# Antibody Fv variants against a Mesorhizobium excinuclease domain protein

The target is the excinuclease ABC C subunit domain protein from Mesorhizobium.

Target sequence: MWYVYFLQLHNGDVYVGSTNDLRRRFESHQSGYVTSTRAYLPVALKTYIAVETETNARQFERYFKTGSGKAFASKRLWRTEPR

Starting Fv, numbered sequentially along each chain: VH: EVQLVESGGGLVQPGGSLRLSCAASGFTFSESYFNWVRQAPGKGLEWVGEIEDKAEKYTTHYAESVKGRFTISRDDSKNSLYLQMNSLKTEDTAVYYCARAYKFRNRNGDWVWILDPWGQGTTVTVSS VL: DIVMTQTPLSLSVTPGQPASISCKSSQSLYEGADSIALNWVLQKPGQSPQRLIYEAKNRASGVPDRFSGSGSGTDFTLKISRVEAEDVGVYYCMQAVELVTFGQGTKLEIK

In silico complex, binder last:
């Protein structure tokens, strides 16, 4: 199982990544071990999507880095709705 | 010309201390990260630790084998990087290299990290 | 804790012949969707390490075009199309996605 995950960075940006071990990877981000995000600590996990393959996860990661993907994510993935 | 030059190596007894220095020139020292990497005689490269820049509050990270015994520091006004080694063990015998780590934004818009340049190394021997 | 595994650990090559070195990582080295944080470093006899390949396939400045890198995800290859005497040394793959780790090294010898 592969995960596409979204981190809230301290600078206000949202980081998108993919992994087959989300718990380990998120702990690495929080510990400052991940080169690409350690400049923007603290980080918080906003949400994630589980997909079957690495290829699918990377395709989703690429999508969520586009303008339309970012718009979809901000409207659907981390908005909290009643009920 | 971008250069790193290590110094301070020598012979020390187990349990002793030694301080290594790395003098840098030819680039903006304050905007770079730095790493120490060591190589035991006849062995491969082993990462020792890193120190980040001022924007990252000079945060340090260490390999588990040296954590608690080694301390990395830097003085941006002197373009110098340091490695304080305490409680030295015979397995710490190695050539110690300093290396600059910097990032640039590639054509995909992603940050890429490079270790370049590397210094010439300084030898630390821990022996009775 | 990303483990880098190189094969072979030693390689003896007749001058003018190709050489190929494999590196496998325990975790994906993708940084973002399309960028790969895999580096190759060469240490010639009696010298300090020097950069060779970055982002899996990009030659560093001054590196001859007989060197090429390839691969994706967790499987990477460094190739030398025609080995020359100056190519002897130990080749390391290296990741800096999470802290820094090196492969065990591959010693290239002429013979």
């Amino acid at each position: 199982m592969w995960y596409v995950y979204f981190l809230q960075l301290h600078n206000g940006d949202v980081y998108v990544g993919s992994t087959n071990d989300l718990r380990r990877r998120f702990e690495s981000h929080q510990s400052g071990y991940v080169t690409s995000t350690r400049a923007y600590l603290p980080v918080a996990l906003k949400t994630y999507i589980a997909v079957e393959t690495e290829t699918n996860a990377r395709q989703f990661e690429r999508y969520f880095k586009t303008g339309s993907g970012k718009a979809f994510a901000s409207k659907r993935l981390w908005r909290t709705e009643p009920r | 010309e971008v250069q790193l030059v290590e110094s301070g190596g020598g012979l020390v007894q187990p349990g002793g201390s030694l301080r290594l220095s790395c003098a840098a020139s030819g680039f903006t020292f304050s905007e770079s990260y730095f790493n120490w990497v060591r190589q035991a005689p006849g062995k491969g490269l082993e990462w020792v630790g890193e120190i980040e820049d001022k924007a990252e509050k000079y945060t340090t990270h260490y390999a588990e084998s040296v954590k608690g015994r080694f301390t990395i520091s830097r003085d941006d006004s002197k373009n110098s990087l340091y490695l304080q080694m305490n409680s030295l063990k015979t397995e710490d015998t190695a050539v110690y290299y300093c290396a600059r780590a910097y990032k640039f934004r590639n054509r995909n818009g992603d940050w890429v990290w490079i270790l370049d340049p590397w210094g010439q190394g300084t030898t630390v021997t821990v022996s009775s | 804790d990303i483990v880098m595994t190189q094969t072979p650990l030693s390689l003896s090559v007749t001058p003018g012949q190709p050489a190929s070195i494999s590196c496998k990582s325990s975790q994906s080295l993708y940084e973002g969707a399309d960028s790969i944080a895999l580096n190759w470093v060469l240490q010639k006899p009696g010298q300090s390490p020097q950069r060779l390949i970055y982002e899996a396939k990009n030659r560093a400045s001054g590196v001859p075009d007989r060197f090429s890198g390839s691969g994706s995800g967790t499987d990477f290859t460094l190739k030398i199309s025609r080995v020359e005497a100056e190519d002897v040394g130990v080749y390391y793959c290296m990741q800096a996605v999470e802290l820094v780790t090196f492969g065990q090294g591959t010693k290239l010898e002429i013979k």

All structures and outcomes below are computed predictions that have not been checked by measurement.

## Variant 1

Light Y30N and L99V replace Tyr30, which rests against target Arg58, and Leu99, which meets target Tyr33 through packing and a backbone hydrogen bond. The variant is predicted to lose affinity relative to the parent sequence, the best design so far. No reliable pose emerges, though both smaller side chains may offer less packing surface.

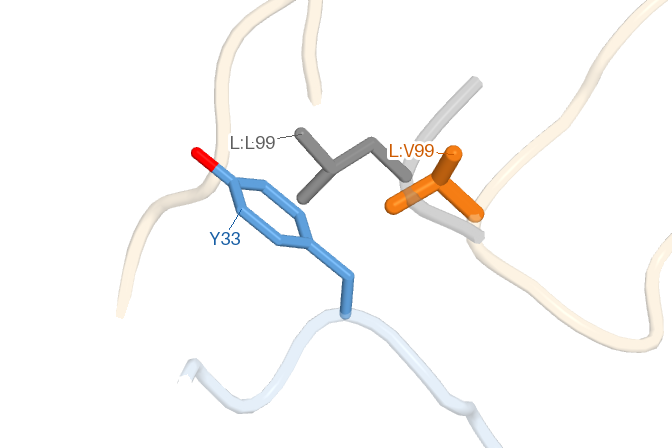
Light L99V beside target Tyr33, with the old side chain gray, the new one orange and the target blue. Dashes in these pictures mark polar contacts in a single prediction; the discussion ignores those that don't recur across predictions.

## Variant 2

Light E31K and D34G remove two acids: Glu31 hydrogen-bonds to target Ser36, and Asp34 pairs with target Arg62. The edits are expected to weaken binding greatly. The new contacts are uncertain, but a more positive loop plausibly suits this arginine-rich surface poorly.

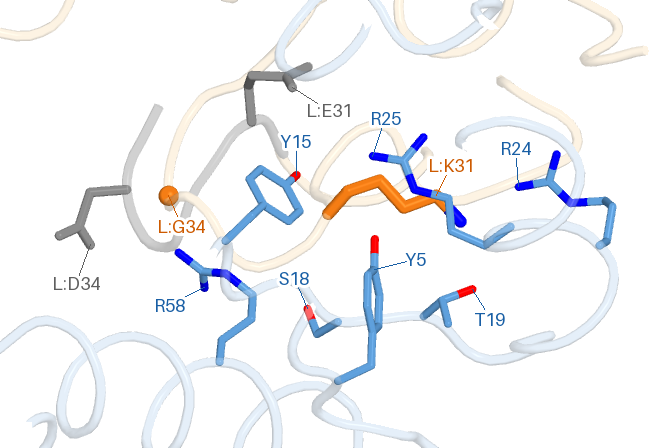
Light E31K and D34G overlaid on the parent pose, near target Tyr15, Arg24, Arg25 and Arg58.

## Variant 3

Heavy E50D shortens an acid paired with target Arg38, while heavy K103R replaces a lysine that grazes target Ala39. Predicted binding strength grows, and this variant becomes the parent sequence. Heavy Asp50 keeps the salt bridge, and heavy Arg103 brushes target Ala39 and Tyr40. Such similar contacts do not explain the gain.

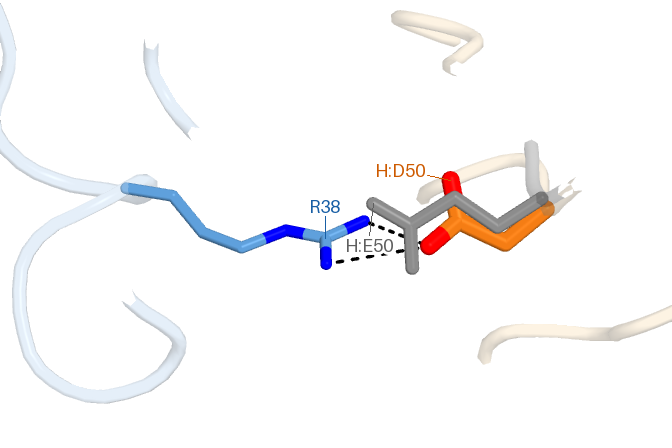
Heavy E50D beside target Arg38.

## Variant 4

Light Y30L, E31A and V97Y alter residues that hydrogen-bond to target Arg58, Ser36 and Thr35, respectively, the last through its backbone. Introducing them sharply decreases modelled affinity. The complex cannot be placed reliably, so the loss of two polar side chains is only a possible cause.

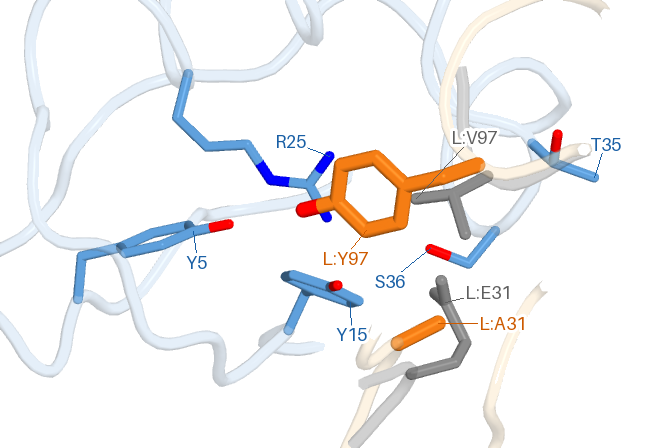
Light V97Y and E31A overlaid on the parent pose, near target Tyr15, Arg25, Thr35 and Ser36.

## Variant 5

Heavy E52L replaces an acid paired with target Arg38. Light A33D replaces an alanine that lies against target Glu61 and Arg62 and bonds through its backbone to target Arg58. Compared with the parent sequence, predicted binding is far worse.

Heavy Leu52 retains only packing with target Arg38. Light Asp33 gains a salt bridge to target Arg62 but loses its backbone bond, and light Val97 loses one to target Thr35. The new charge pair may come at the cost of loop fit.

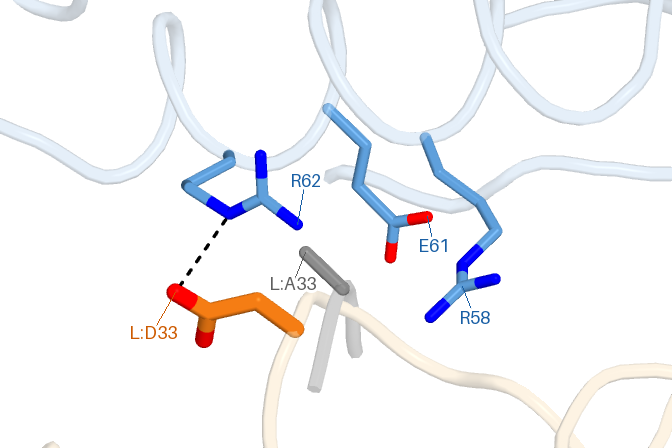
Light A33D among target Arg58, Glu61 and Arg62.

## Variant 6

Light Y30L and L99G remove the tyrosine bonded to target Arg58 and the leucine side chain lying against target Tyr33. Relative to the parent sequence, they greatly weaken the modelled association. No dependable structure results, but glycine probably sacrifices packing and loosens its loop.

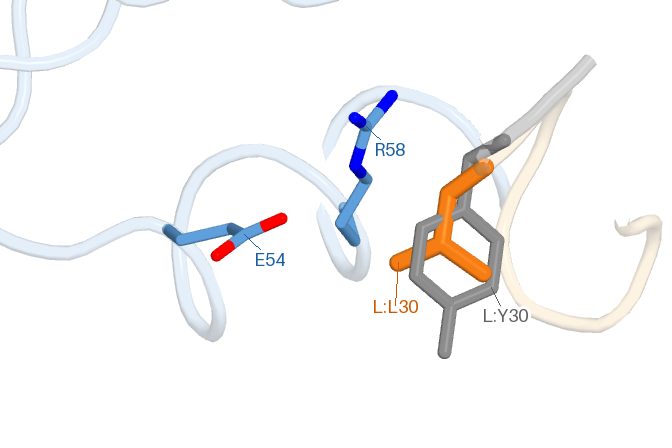
Light Y30L near target Glu54 and Arg58.

## Variant 7

Heavy E56K reverses a charge beside target Ala39, and light L99M changes the residue against target Tyr33. The variant is predicted to lose much of its affinity. Its pose is unresolved. Lysine may be unwelcome near target Arg38, or flexible methionine may fit less well than branched leucine.

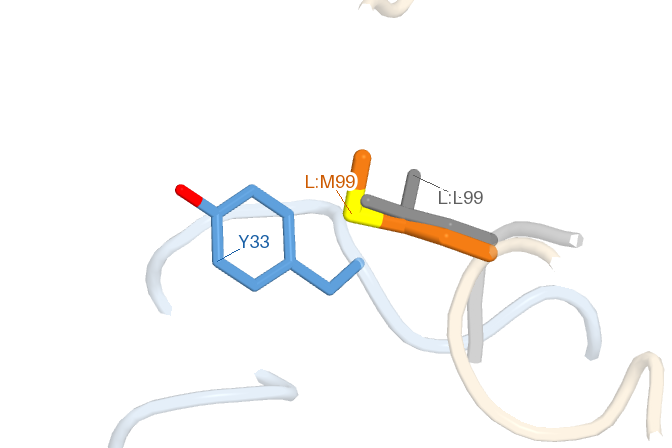
Light L99M beside target Tyr33.

## Variant 8

Light A33R enlarges the alanine contacting target Arg58, Glu61 and Arg62, while light L99V shortens the leucine against target Tyr33. The pair is expected to weaken binding severely. Without a trustworthy pose, crowding and repulsion around the new arginine remain conjecture, as does poorer packing by valine.

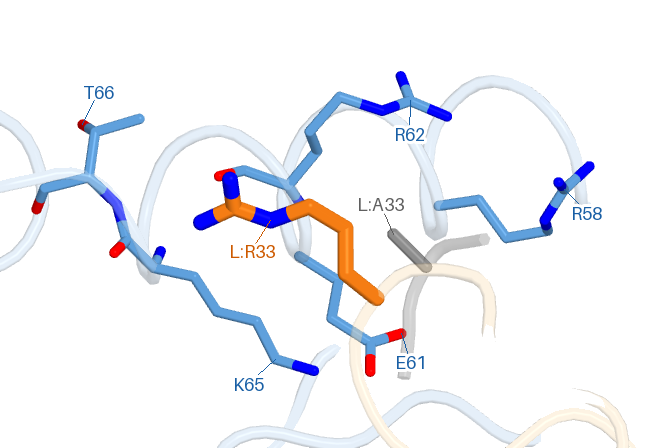
Light A33R overlaid on the parent pose, near target Arg58, Glu61, Arg62 and Lys65.

## Variant 9

Heavy E52M and E56Q neutralize the acids contacting target Arg38 and Ala39, and heavy F104I changes a residue with no stable target contact. Computed binding strength grows, and all three edits enter the parent sequence.

Heavy Met52 lies against target Arg38 without a salt bridge, heavy Gln56 hydrogen-bonds to the target Ala39 backbone, and heavy Ile104 still lacks a steady partner. Heavy His61 shifts its bond from the backbone of target Gly32 to that of Ser31 and adds one to target Arg38. Heavy Trp113 bonds to the target Thr35 backbone. This richer network may outweigh the lost charge pair, although no edit is isolated.

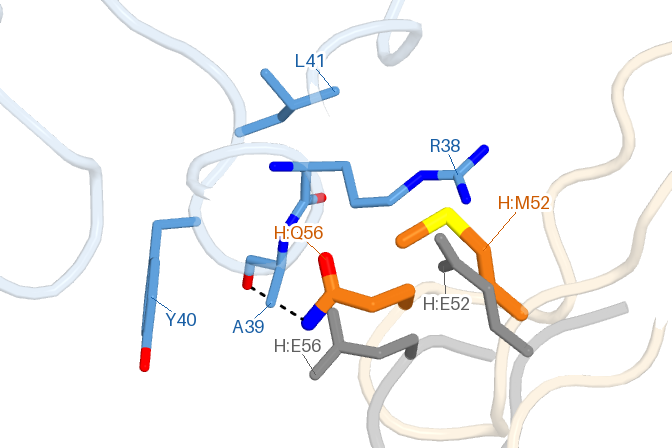
Heavy E56Q and E52M beside target Arg38, Ala39, Tyr40 and Leu41.

## Variant 10

Heavy L115F alters a residue without steady target contact, light A33D the alanine at target Arg58 and Arg62, and light L99G the leucine at target Tyr33. Introducing them markedly decreases predicted affinity.

Heavy Phe115 finds no partner, light Asp33 only grazes target Lys65, and light Gly99 keeps its backbone bond but loses its packing. Salt bridges to target Arg62 and Lys65 also disappear, suggesting a wider shift in fit.

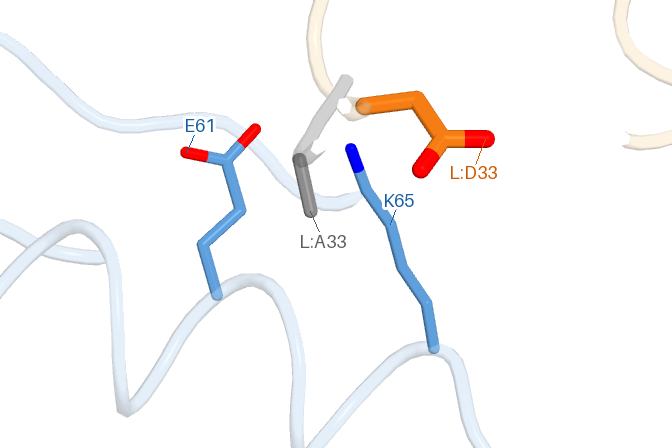
Light A33D near target Glu61 and Lys65, with the parent overlaid on the variant pose.

## Variant 11

Light Y30F removes the hydroxyl from a tyrosine bonded to target Arg58, and light D34S removes the acid paired with target Arg62. Predicted binding is about equivalent to that of the parent sequence, which is retained.

Light Phe30 only skims target Arg58, and light Ser34 has no stable contact. Light Ala33 loses its contacts, and heavy Asp110 its salt bridge to target Lys65. These losses leave the neutral outcome unexplained.

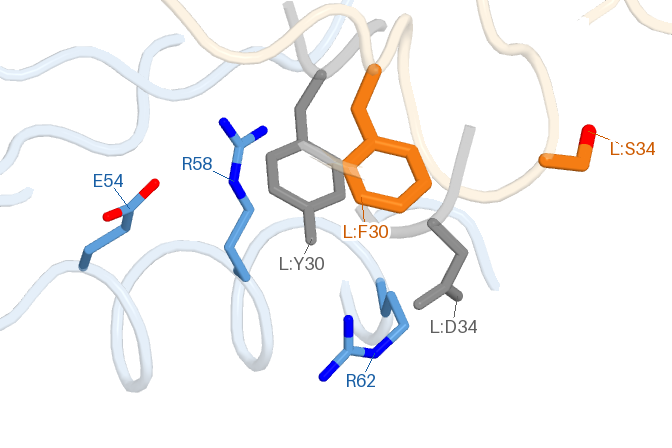
Light Y30F and D34S near target Glu54, Arg58 and Arg62.

## Variant 12

Heavy D50W replaces the acid paired with target Arg38, and light A33W the alanine at target Arg58 and Arg62. Relative to the parent sequence, they greatly weaken the computed association.

Heavy Trp50 contacts target Tyr33 and Arg38, and light Trp33 contacts target Arg62 and Lys65. However, the salt bridge is gone, along with hydrogen bonds to target Thr35, Arg38 and Arg58. Added bulk apparently cannot replace these polar interactions.

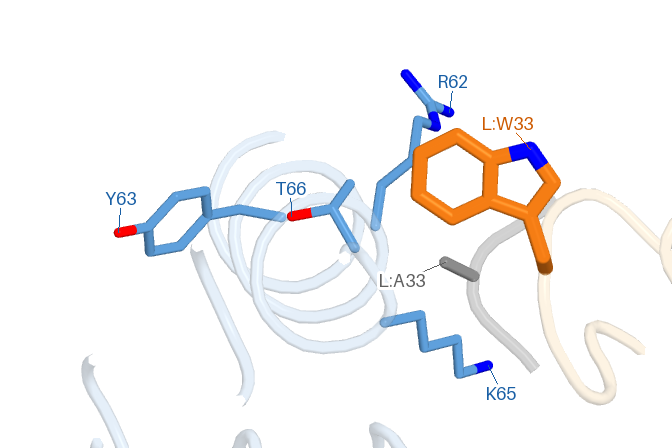
Light A33W near target Arg62, Tyr63, Lys65 and Thr66, with the parent overlaid on the variant pose.

## Variant 13

Heavy M52V shortens a side chain lying against target Arg38, and light Y30R replaces the tyrosine bonded to target Arg58. The variant is predicted to keep roughly the same affinity and is not carried forward.

Heavy Val52 scarcely reaches target Arg38. Light Arg30 bonds to target Ser18 and pairs with target Glu61, but sits close to the like charge of target Arg58. Gains and losses may cancel.

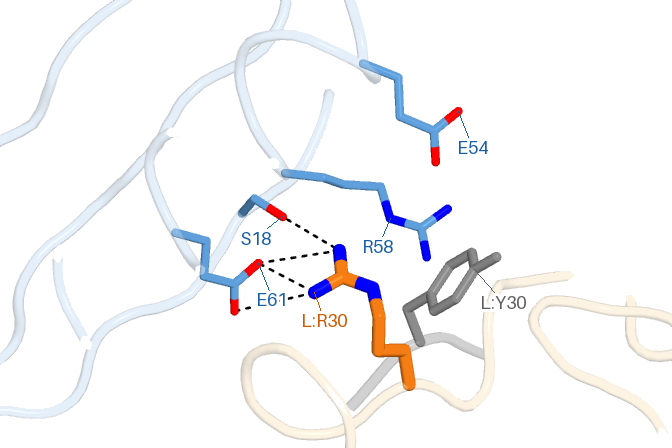
Light Y30R among target Ser18, Glu54, Arg58 and Glu61.

## Variant 14

Heavy Y33L and D50P replace two partners of target Arg38, a packing ring and a salt-bridging acid. They are expected to weaken binding substantially. Heavy Leu33 makes no lasting contact, heavy Pro50 hardly reaches the arginine, and heavy Gln56 and His61 lose their bonds to the target backbone. Dismantling the site around target Arg38 is the likely cause.

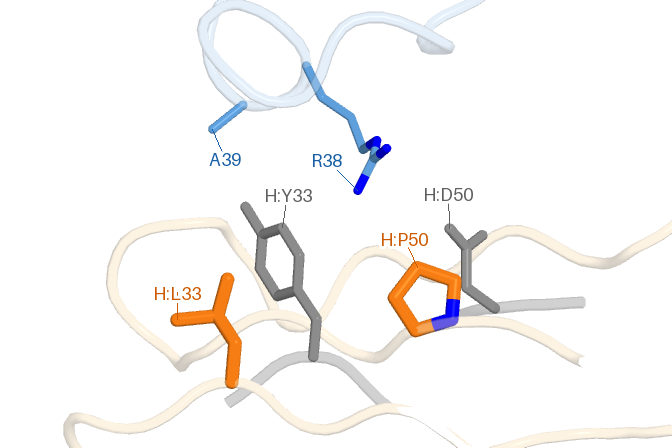
Heavy Y33L and D50P near target Arg38 and Ala39.

## Variant 15

Heavy F34M changes a residue with no steady target contact, and light V97F one whose backbone bonds to target Thr35. Predicted binding strength grows, and both edits join the parent sequence.

Light Phe97 keeps a backbone bond to target Thr35 and rests against target Arg25, while light Ser28 gains a bond to target Glu54. Aromatic rings pack favorably with arginine, which may explain the gain. Heavy Met34 has no steady contact but could contribute indirectly.

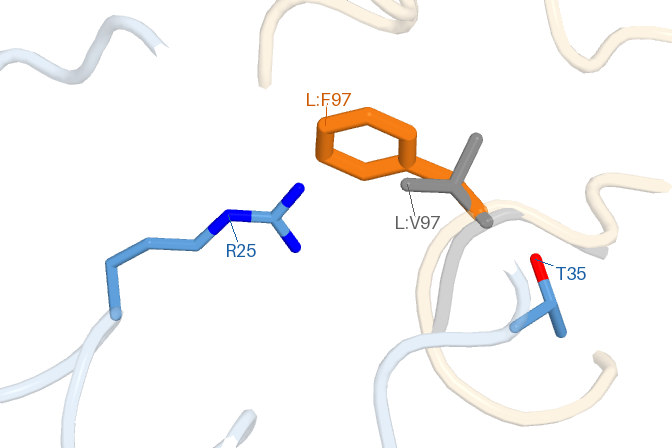
Light V97F beside target Arg25 and Thr35.

## Variant 16

Heavy D50E lengthens the acid paired with target Arg38, and light A33N enlarges the alanine at target Arg58 and Arg62. Introducing them decreases modelled affinity. Heavy Glu50 keeps the salt bridge, but heavy His61 loses its bond to target Arg38, and light Asn33 merely brushes target Lys65. Either larger side chain may disturb a close fit.

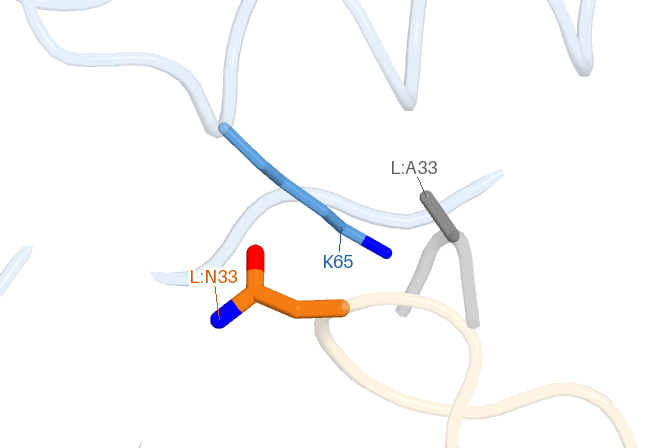
Light A33N near target Lys65, with the parent overlaid on the variant pose.

## Resulting design and target preferences

Variant 15 is the best design, carrying heavy F34M, E50D, E52M, E56Q, K103R and F104I with light V97F. It is predicted to bind far better than the starting Fv, with moderate confidence in the modelled interface.

Final Fv: VH: EVQLVESGGGLVQPGGSLRLSCAASGFTFSESYMNWVRQAPGKGLEWVGDIMDKAQKYTTHYAESVKGRFTISRDDSKNSLYLQMNSLKTEDTAVYYCARAYRIRNRNGDWVWILDPWGQGTTVTVSS VL: DIVMTQTPLSLSVTPGQPASISCKSSQSLYEGADSIALNWVLQKPGQSPQRLIYEAKNRASGVPDRFSGSGSGTDFTLKISRVEAEDVGVYYCMQAFELVTFGQGTKLEIK

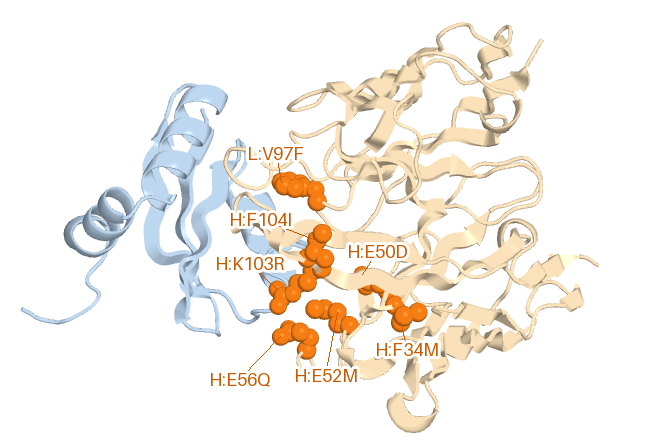
The final complex, with the target pale blue, the binder pale orange and side chains that differ from the start as orange spheres.

On the heavy chain, the predictions favor enclosing target Arg38 with a short acid at position 50, an aromatic ring at 33 and a hydrogen-bonding histidine at 61. Heavy position 52 can be hydrophobic, heavy Gln56 offers a neutral amide to the target Ala39 backbone, and heavy Arg103 and Trp111 bond to target Tyr40.

On the light chain, they favor backbone bonds from positions 96, 97 and 99 to target Thr35 and Tyr33, supported by phenylalanine at 97 and leucine at 99. Acids complement the basic patch of target Arg24 and Arg25 from light positions 31 and 98, although the latter is never varied. Light positions 30 and 34 tolerate some substitutions, whereas light 33 appears to need a small residue.

Every variant that changes light Glu31, Ala33 or Leu99 fares worse, though always alongside other edits. With that caveat, the predictions favor keeping these three, and avoiding tryptophan or proline at heavy 50, lysine in place of interface acids, and new contacts that come at the expense of backbone hydrogen bonds in both light-chain loops.